# Reshaping an antibody against ubiquitin-related modifier 1

The starting design was an antibody Fv set against ubiquitin-related modifier 1 homolog from Caenorhabditis elegans. Its VH loops covered a lysine-rich loop and the adjoining strand, while its VL loops reached across to a helix. All structures and binding effects described here were computed, and none was measured.

Target sequence: MSTIPVTIDFSGGAEFLVKAKAQKVQIPADSTLRDVLKFVRDNLVTDVHRINMLLNDDASEVAHGVITLINDTDTGLLLEYDTVIEAGDTITFVSTLHGG

Starting design: VH: EVQLVESGGGLVQPGGSLRLSCAASGFTFSDSFMNWVRQAPGKGLEWVGEILDKENDYTTHYAESVKGRFTISRDDSKNSLYLQMNSLKTEDTAVYYCARLDDPGYYSPNESDYEGPWGQGTTVTVSS VL: DIVMTQTPLSLSVTPGQPASISCKSSQSLGKYLPNTKLNWVLQKPGQSPQRLIYEASNRDSGVPDRFSGSGSGTDFTLKISRVEAEDVGVYYCMQTFANTTFGQGTKLEIK

Modelled complex:
Amino acid sequence: MSTIPVTIDFSGGAEFLVKAKAQKVQIPADSTLRDVLKFVRDNLVTDVHRINMLLNDDASEVAHGVITLINDTDTGLLLEYDTVIEAGDTITFVSTLHGG
Amino acid sequence: EVQLVESGGGLVQPGGSLRLSCAASGFTFSDSFMNWVRQAPGKGLEWVGEILDKENDYTTHYAESVKGRFTISRDDSKNSLYLQMNSLKTEDTAVYYCARLDDPGYYSPNESDYEGPWGQGTTVTVSS
Amino acid sequence: DIVMTQTPLSLSVTPGQPASISCKSSQSLGKYLPNTKLNWVLQKPGQSPQRLIYEASNRDSGVPDRFSGSGSGTDFTLKISRVEAEDVGVYYCMQTFANTTFGQGTKLEIK
């Protein structure tokens, strides 16, 4: 299976759910943003008890108060969860709710 | 060639302090997560802590056994990693290694994920 | 902390015979390769540790192809197809998914 390099960033409190707030990873080629959510759930979240602060139960959508950016563009201006990720993209999860 | 050289070990009394250094070369130090690992005489490997890179705000993490007593820092301009050890206990007696353990550079082909020996270690003995 | 449990803790192997070491983590280390943060490290007598396998199954440069790693999630295995005298030492599995932890080590000796 071919893979592409991407950077996945976490901020606004989301960074406390993962080992590092900026992570360079390999994901399958032709992944959508929705596929990235599942990748994050399965491969980056270290605090499994608080995962619903970031993602819904099946990782099909982000949790309330979380926004997603691709290369600093709000994904609501793109194809939302159907946006296809390209090599070199930076995907950012920003929590807008105070966790603490 | 990747090299990590630890220094600063020695004999210290319980309750004392010691500062270890690690000089790095042969890779882009500023892009690397850096770690301290120790090995007590006749025992297995024990992770001490890490410091992440600048992109990750130099965030540090520590093993519970050293939290509050040890502080990891780095100076990217000198390619150097440091371990400040305070309130030392006899249980801290070990060889201390500087190491790259996590590989954040999956698309940095100039740095090999499978290059990077551990250092030779520096010995800390905590004894009355 | 993620607990890494190795079995066996000691192996005595006739030269030329295979060896297998199991490592089990208390938490999944990720399910998608190559991003699985499981490594195998060898410490030969009197030497510093050296990494043999990264991302569960990738050999480091210069590591002989008689070494192979496999597994995902929580269950991982290191195999040596034909043990040689130079393979003696202590083998550790190590996860870097969260705060790094090591298994207890497996001492490999020649019979």

Numbering is sequential along each chain, with no antibody scheme applied. Binder residues carry VH or VL, and unprefixed residues belong to the target.

VH E50 and VH D102 formed salt bridges with K19, and VH D57 with K21. VH N56 hydrogen-bonded to the backbone of K21 and A22. At the helix, VL Y32 met F39 and N43, while VL F97 lay along N43 through T46.

## Round 1: VH F33P, VH Y106D and VL N35F

VH F33 in CDR-H1 rested on A20, VH Y106 in CDR-H3 covered P5 and K24 through Q26, and VL N35 in CDR-L1 hydrogen-bonded to the Q26 backbone. With all three replaced, the design ranked about the same, so the start remained the incumbent.

The proline and aspartate made no lasting contact, and VH E50 lost its salt bridge, but VL F35 settled against V25, Q26 and F39. Gains and losses may have canceled.

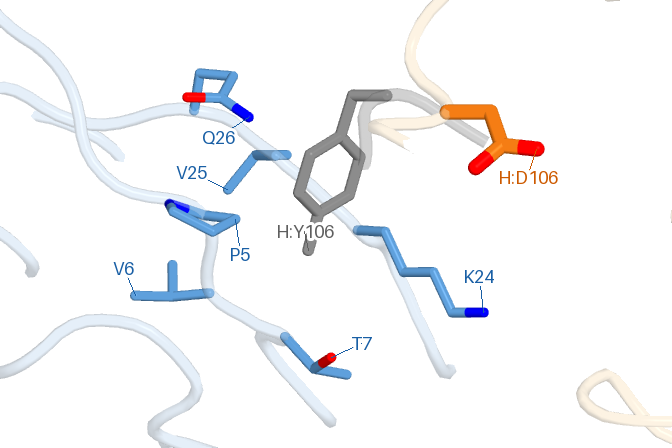
VH Y106D, with the old side chain gray, the new one orange and target residues, including P5 and K24 through Q26, blue. Here and below, any dashes link polar atoms that lie close in one sampled model; the description keeps to bonds found in a majority of the models.

## Round 2: VL Y32L and VL P34N

In CDR-L1, VL Y32 leaned on P28 and F39 while its backbone bonded to N43, and VL P34 grazed Q26. The calculation had no real preference, and neither substitution was kept.

Leucine preserved the tyrosine's contacts, suggesting that they needed no aromatic ring. VL N34 found no stable partner.

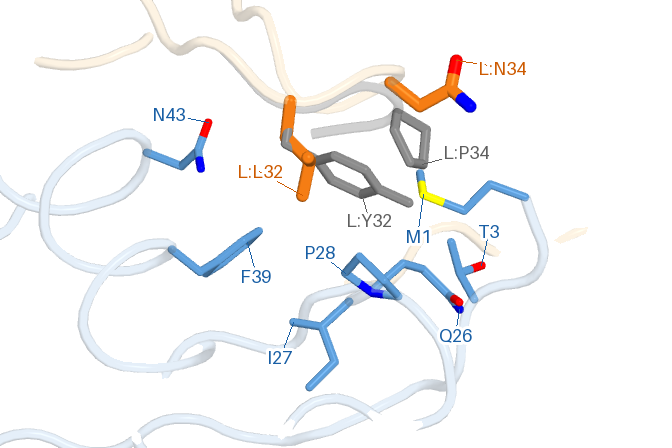
VL Y32L and VL P34N near Q26, P28, F39 and N43.

## Round 3: VH Y106L

Leucine replaced the tyrosine lying across P5, K24, V25 and Q26. This design ranked better and became the incumbent.

VH L106 touched only Q26. The ring was apparently dispensable, though the reduced contact does not explain the improvement.

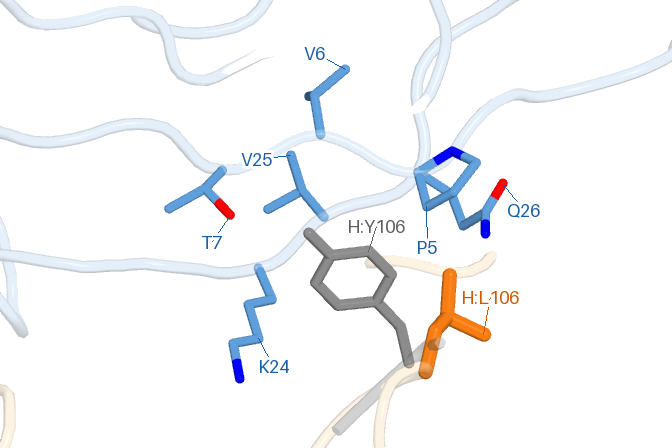
VH Y106L beside P5, K24, V25 and Q26.

## Round 4: VH Y107R, VL N35Y and VL A98Q

In the incumbent, VH Y107 in CDR-H3 touched P5, VL N35 met the Q26 backbone and F39, and VL A98 in CDR-L3 sat against T46. The calculation strongly disfavored the combination, which was dropped.

VH R107 had no steady partner, while VL Q98 stayed on T46. VL Y35 contacted V25, F39 and L44, but traded the Q26 hydrogen bond for one to Q23. Adding positive charge near a lysine-rich surface may have hurt, although no substitution was isolated.

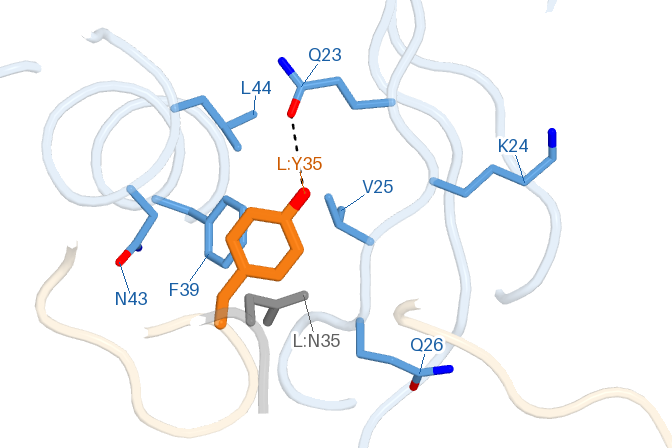
VL N35Y among Q23, V25, Q26, F39 and L44.

## Round 5: VH E55D, VL N35F and VL A98S

VH E55 in CDR-H2 lay on A22, near the similarly charged D9. VL N35 held the Q26 backbone and touched F39, and VL A98 touched T46. By the model, the variant was less likely to bind, so the incumbent stayed.

The shorter VH D55 only brushed the target, and VL S98 retained T46. VL F35 spread over Q26 through P28, F39 and N43, but its ring could not supply the hydrogen bond. That loss or the shorter acid could account for the decline.

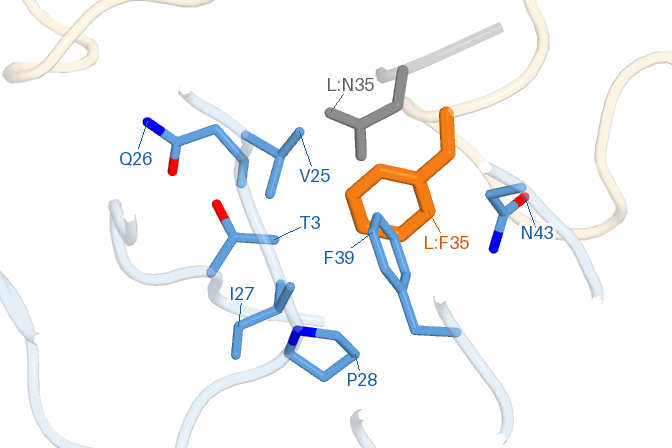
VL N35F with Q26, I27, P28, F39 and N43.

## Round 6: VH N110D and VL N35Y

VH N110 in CDR-H3 had no consistent target contact, whereas VL N35 linked the Q26 backbone and F39. The pair of substitutions ranked worse and was set aside.

VH D110 remained out of contact. VL Y35 kept the backbone bond and lay against V25, F39 and N43. These contacts offer no clear cause for the drop.

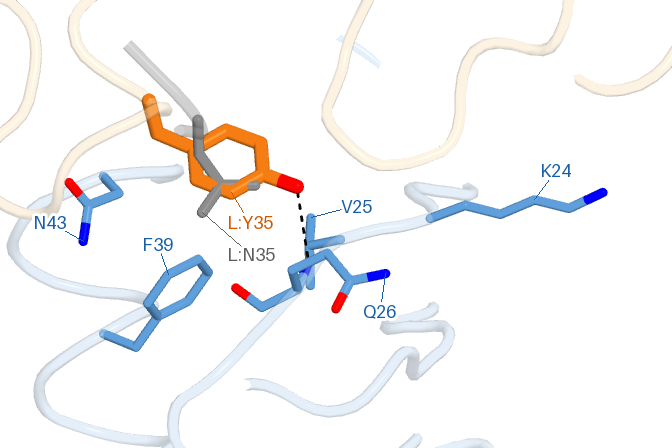
VL N35Y alongside V25, Q26, F39 and N43.

## Round 7: VH L101F

This substitution enlarged a CDR-H3 residue that did not engage the target. The ranking hardly moved, and leucine stayed.

Phenylalanine did not engage it either. Nearby, VH D103 took over the K19 salt bridge from VH D102, suggesting that either acid could serve.

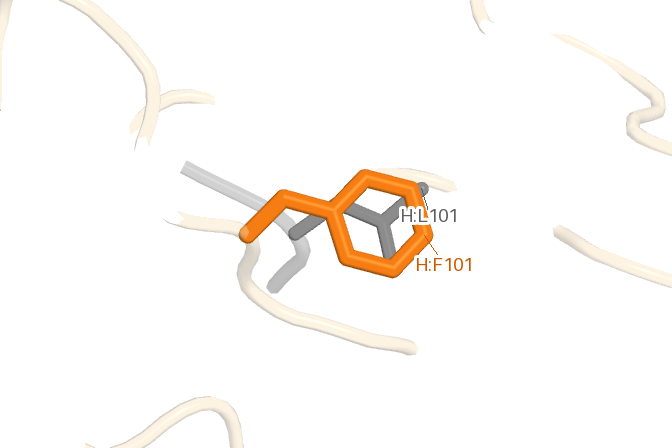
VH L101F, with no target residue close enough to draw.

## Round 8: VH F33Y

VH F33, resting against K19 and A20, gained a hydroxyl group. The result probably ranked worse and was not adopted.

VH Y33 only skimmed A20 and A22. The more polar ring may have sat less snugly in this setting.

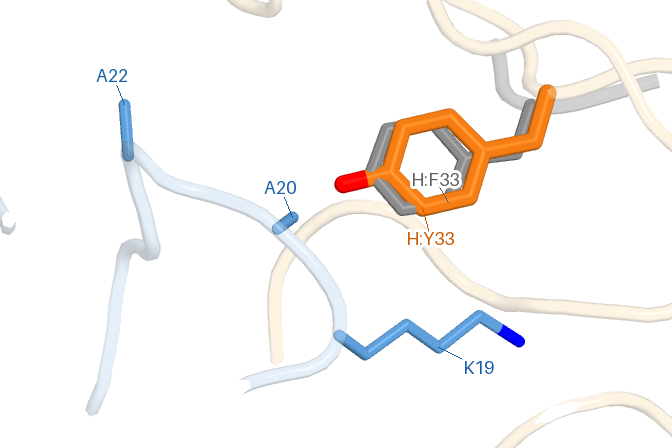
VH F33Y near K19, A20 and A22.

## Round 9: VL Y32N, VL L33A and VL N99D

VL Y32 touched M1, T3, P28 and F39 and bonded to N43 through its backbone. Neither its neighbor VL L33 nor VL N99 in CDR-L3 had a regular target partner. The variant was about as likely to bind, by the model, leaving the incumbent in place.

VL N32 gave up the ring's packing but added a side-chain hydrogen bond to N43, perhaps an even trade. The other replacements stayed clear of the target, and VL N35 lost its Q26 bond.

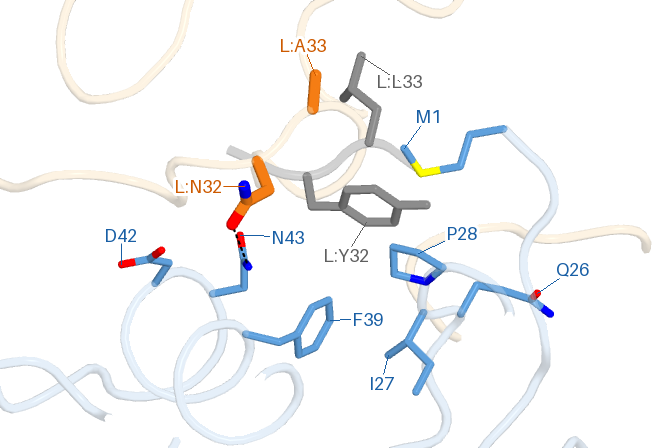
VL Y32N and VL L33A with M1, P28, F39 and N43.

## Round 10: VH L52Q, VL N35Y and VL N58K

VH L52 in CDR-H2 touched A20, VL N35 met the Q26 backbone and F39, and VL N58 in CDR-L2 made no sustained contact. The calculation slightly favored this set, and all three substitutions entered the incumbent.

VH Q52 kept A20 and added a hydrogen bond to the K19 backbone. VL Y35 combined the Q26 bond with packing against V25, F39 and N43, while VL K58 remained unengaged. VH E55 gained a salt bridge to K24 as VH D102 lost its bridge to K19. The glutamine's bond plausibly helped, but the credit cannot be assigned.

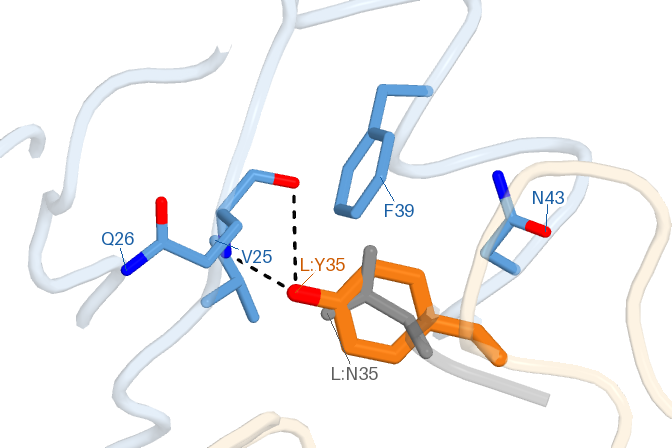
VL N35Y beside V25, Q26, F39 and N43.

## Round 11: VH N56V, VH G105A and VL F97E

VH N56 in CDR-H2 bonded to the K21 and A22 backbone, VH G105 in CDR-H3 grazed Q23 and K24, and VL F97 in CDR-L3 covered N43, V45 and T46. The variant ranked far worse and was discarded.

The model could not place this binder reliably, so its contacts were unknown. Valine lacks asparagine's hydrogen-bonding amide, and glutamate puts a charge where a hydrophobic ring had been, so both ends of the interface may have suffered.

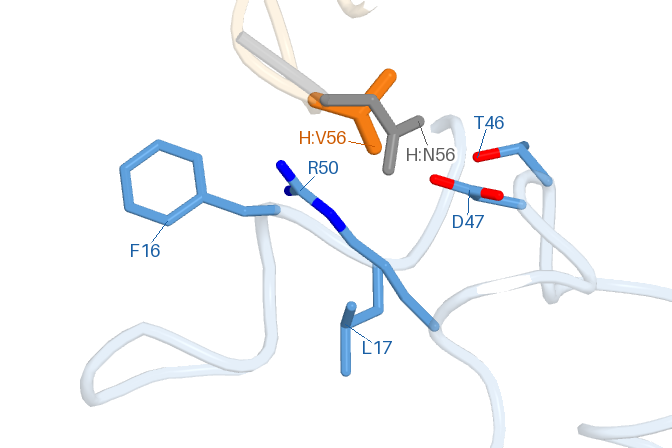
VH N56V, with the old binder laid onto the new pose, near F16, L17, T46, D47 and R50.

## Round 12: VH F33Y and VL Y32D

VH F33 lay against K19 and A20. VL Y32 rested on F39 and N43, with its backbone bonded to the latter. Together the substitutions made binding more likely, by the model, and both were carried forward.

VH Y33 touched K19. VL D32 kept the backbone bond and added a side-chain bond to N43, while VL K31 gained a backbone-to-backbone bond with D42. Since VH F33Y alone had probably hurt, the aspartate was the likelier contributor.

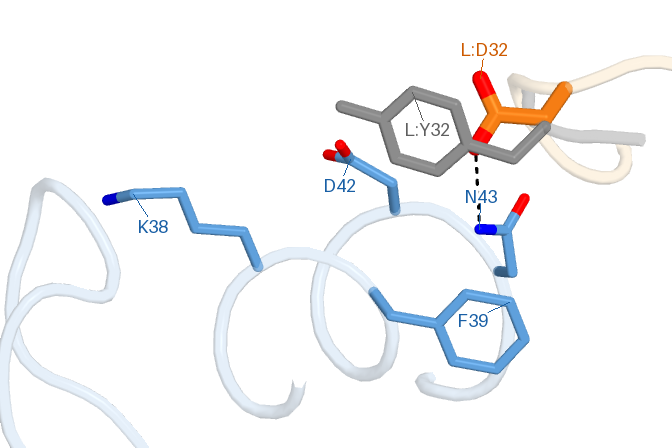
VL Y32D with K38, F39, D42 and N43.

## Round 13: VH Y33P, VH L106D and VL D32F

VH Y33 contacted K19, VH L106 by now had no persistent partner, and VL D32 hydrogen-bonded to N43. Their replacement was heavily disfavored by the calculation, and the incumbent stood.

VH P33 lost contact, and VH D106 merely brushed K24. VL F32 reached M1 and F39 but lost the N43 bonds, and the bond between VL K31 and D42 also disappeared. Disrupting this polar network may have contributed, alongside the VH changes.

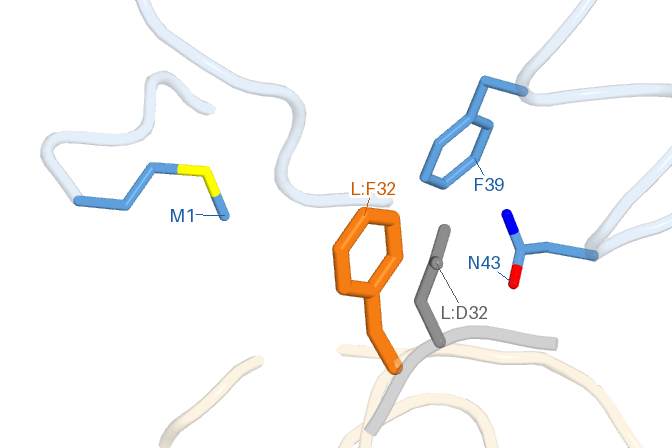
VL D32F near M1, F39 and N43.

## Round 14: VL D32Y

The aspartate bonded to N43 was returned to tyrosine, with nothing else changed. The reversal ranked worse, so aspartate stayed.

VL Y32 touched P28 and F39 and kept the backbone bond, but lost the side-chain bond to N43. This isolated a preference for aspartate over tyrosine. Asparagine had made the same bonds as aspartate in round 9 without a gain, so charge or the accompanying substitutions may also have mattered.

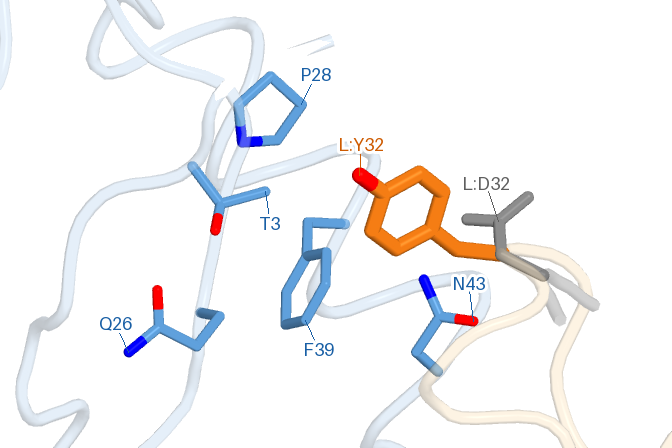
VL D32Y beside P28, F39 and N43.

## The resulting design

The best design came from round 12 and ranked far better than the start. It carried VH F33Y, VH L52Q, VH Y106L, VL Y32D, VL N35Y and VL N58K, and its interface was predicted with confidence.

Final design: VH: EVQLVESGGGLVQPGGSLRLSCAASGFTFSDSYMNWVRQAPGKGLEWVGEIQDKENDYTTHYAESVKGRFTISRDDSKNSLYLQMNSLKTEDTAVYYCARLDDPGLYSPNESDYEGPWGQGTTVTVSS VL: DIVMTQTPLSLSVTPGQPASISCKSSQSLGKDLPYTKLNWVLQKPGQSPQRLIYEASKRDSGVPDRFSGSGSGTDFTLKISRVEAEDVGVYYCMQTFANTTFGQGTKLEIK

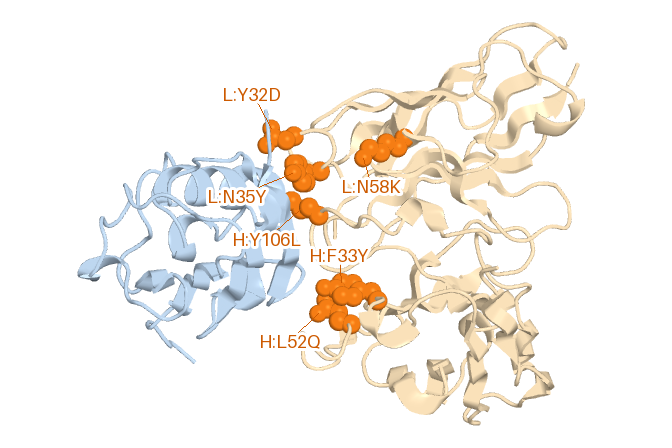
The whole final complex, with the target pale blue, the binder pale orange and side chains that differ from the start as orange spheres.

## What this target wants from a binder

Along K19 through K24, the predictions favored a design with acids facing the lysines and amides facing the backbone. VH D102, VH D57 and VH E55 paired with K19, K21 and K24, respectively. VH Q52 and VH N56 supplied hydrogen bonds to the target's main chain.

Around the helix, they favored aspartate at VL 32, bonded to N43, with the ring of VL F97 covering N43, V45 and T46. VL Y35 bridged the Q26 backbone and F39, although it also appeared in lower-ranking combinations. At VH 106, leucine was preferred to tyrosine despite touching less.

The predictions argued against an aromatic ring in place of VL D32. More tentatively, because these changes came in groups, they discouraged removing the VH N56 amide, putting a charge at VL 97 or placing arginine at VH 107. Broader packing alone was a poor guide to predicted binding.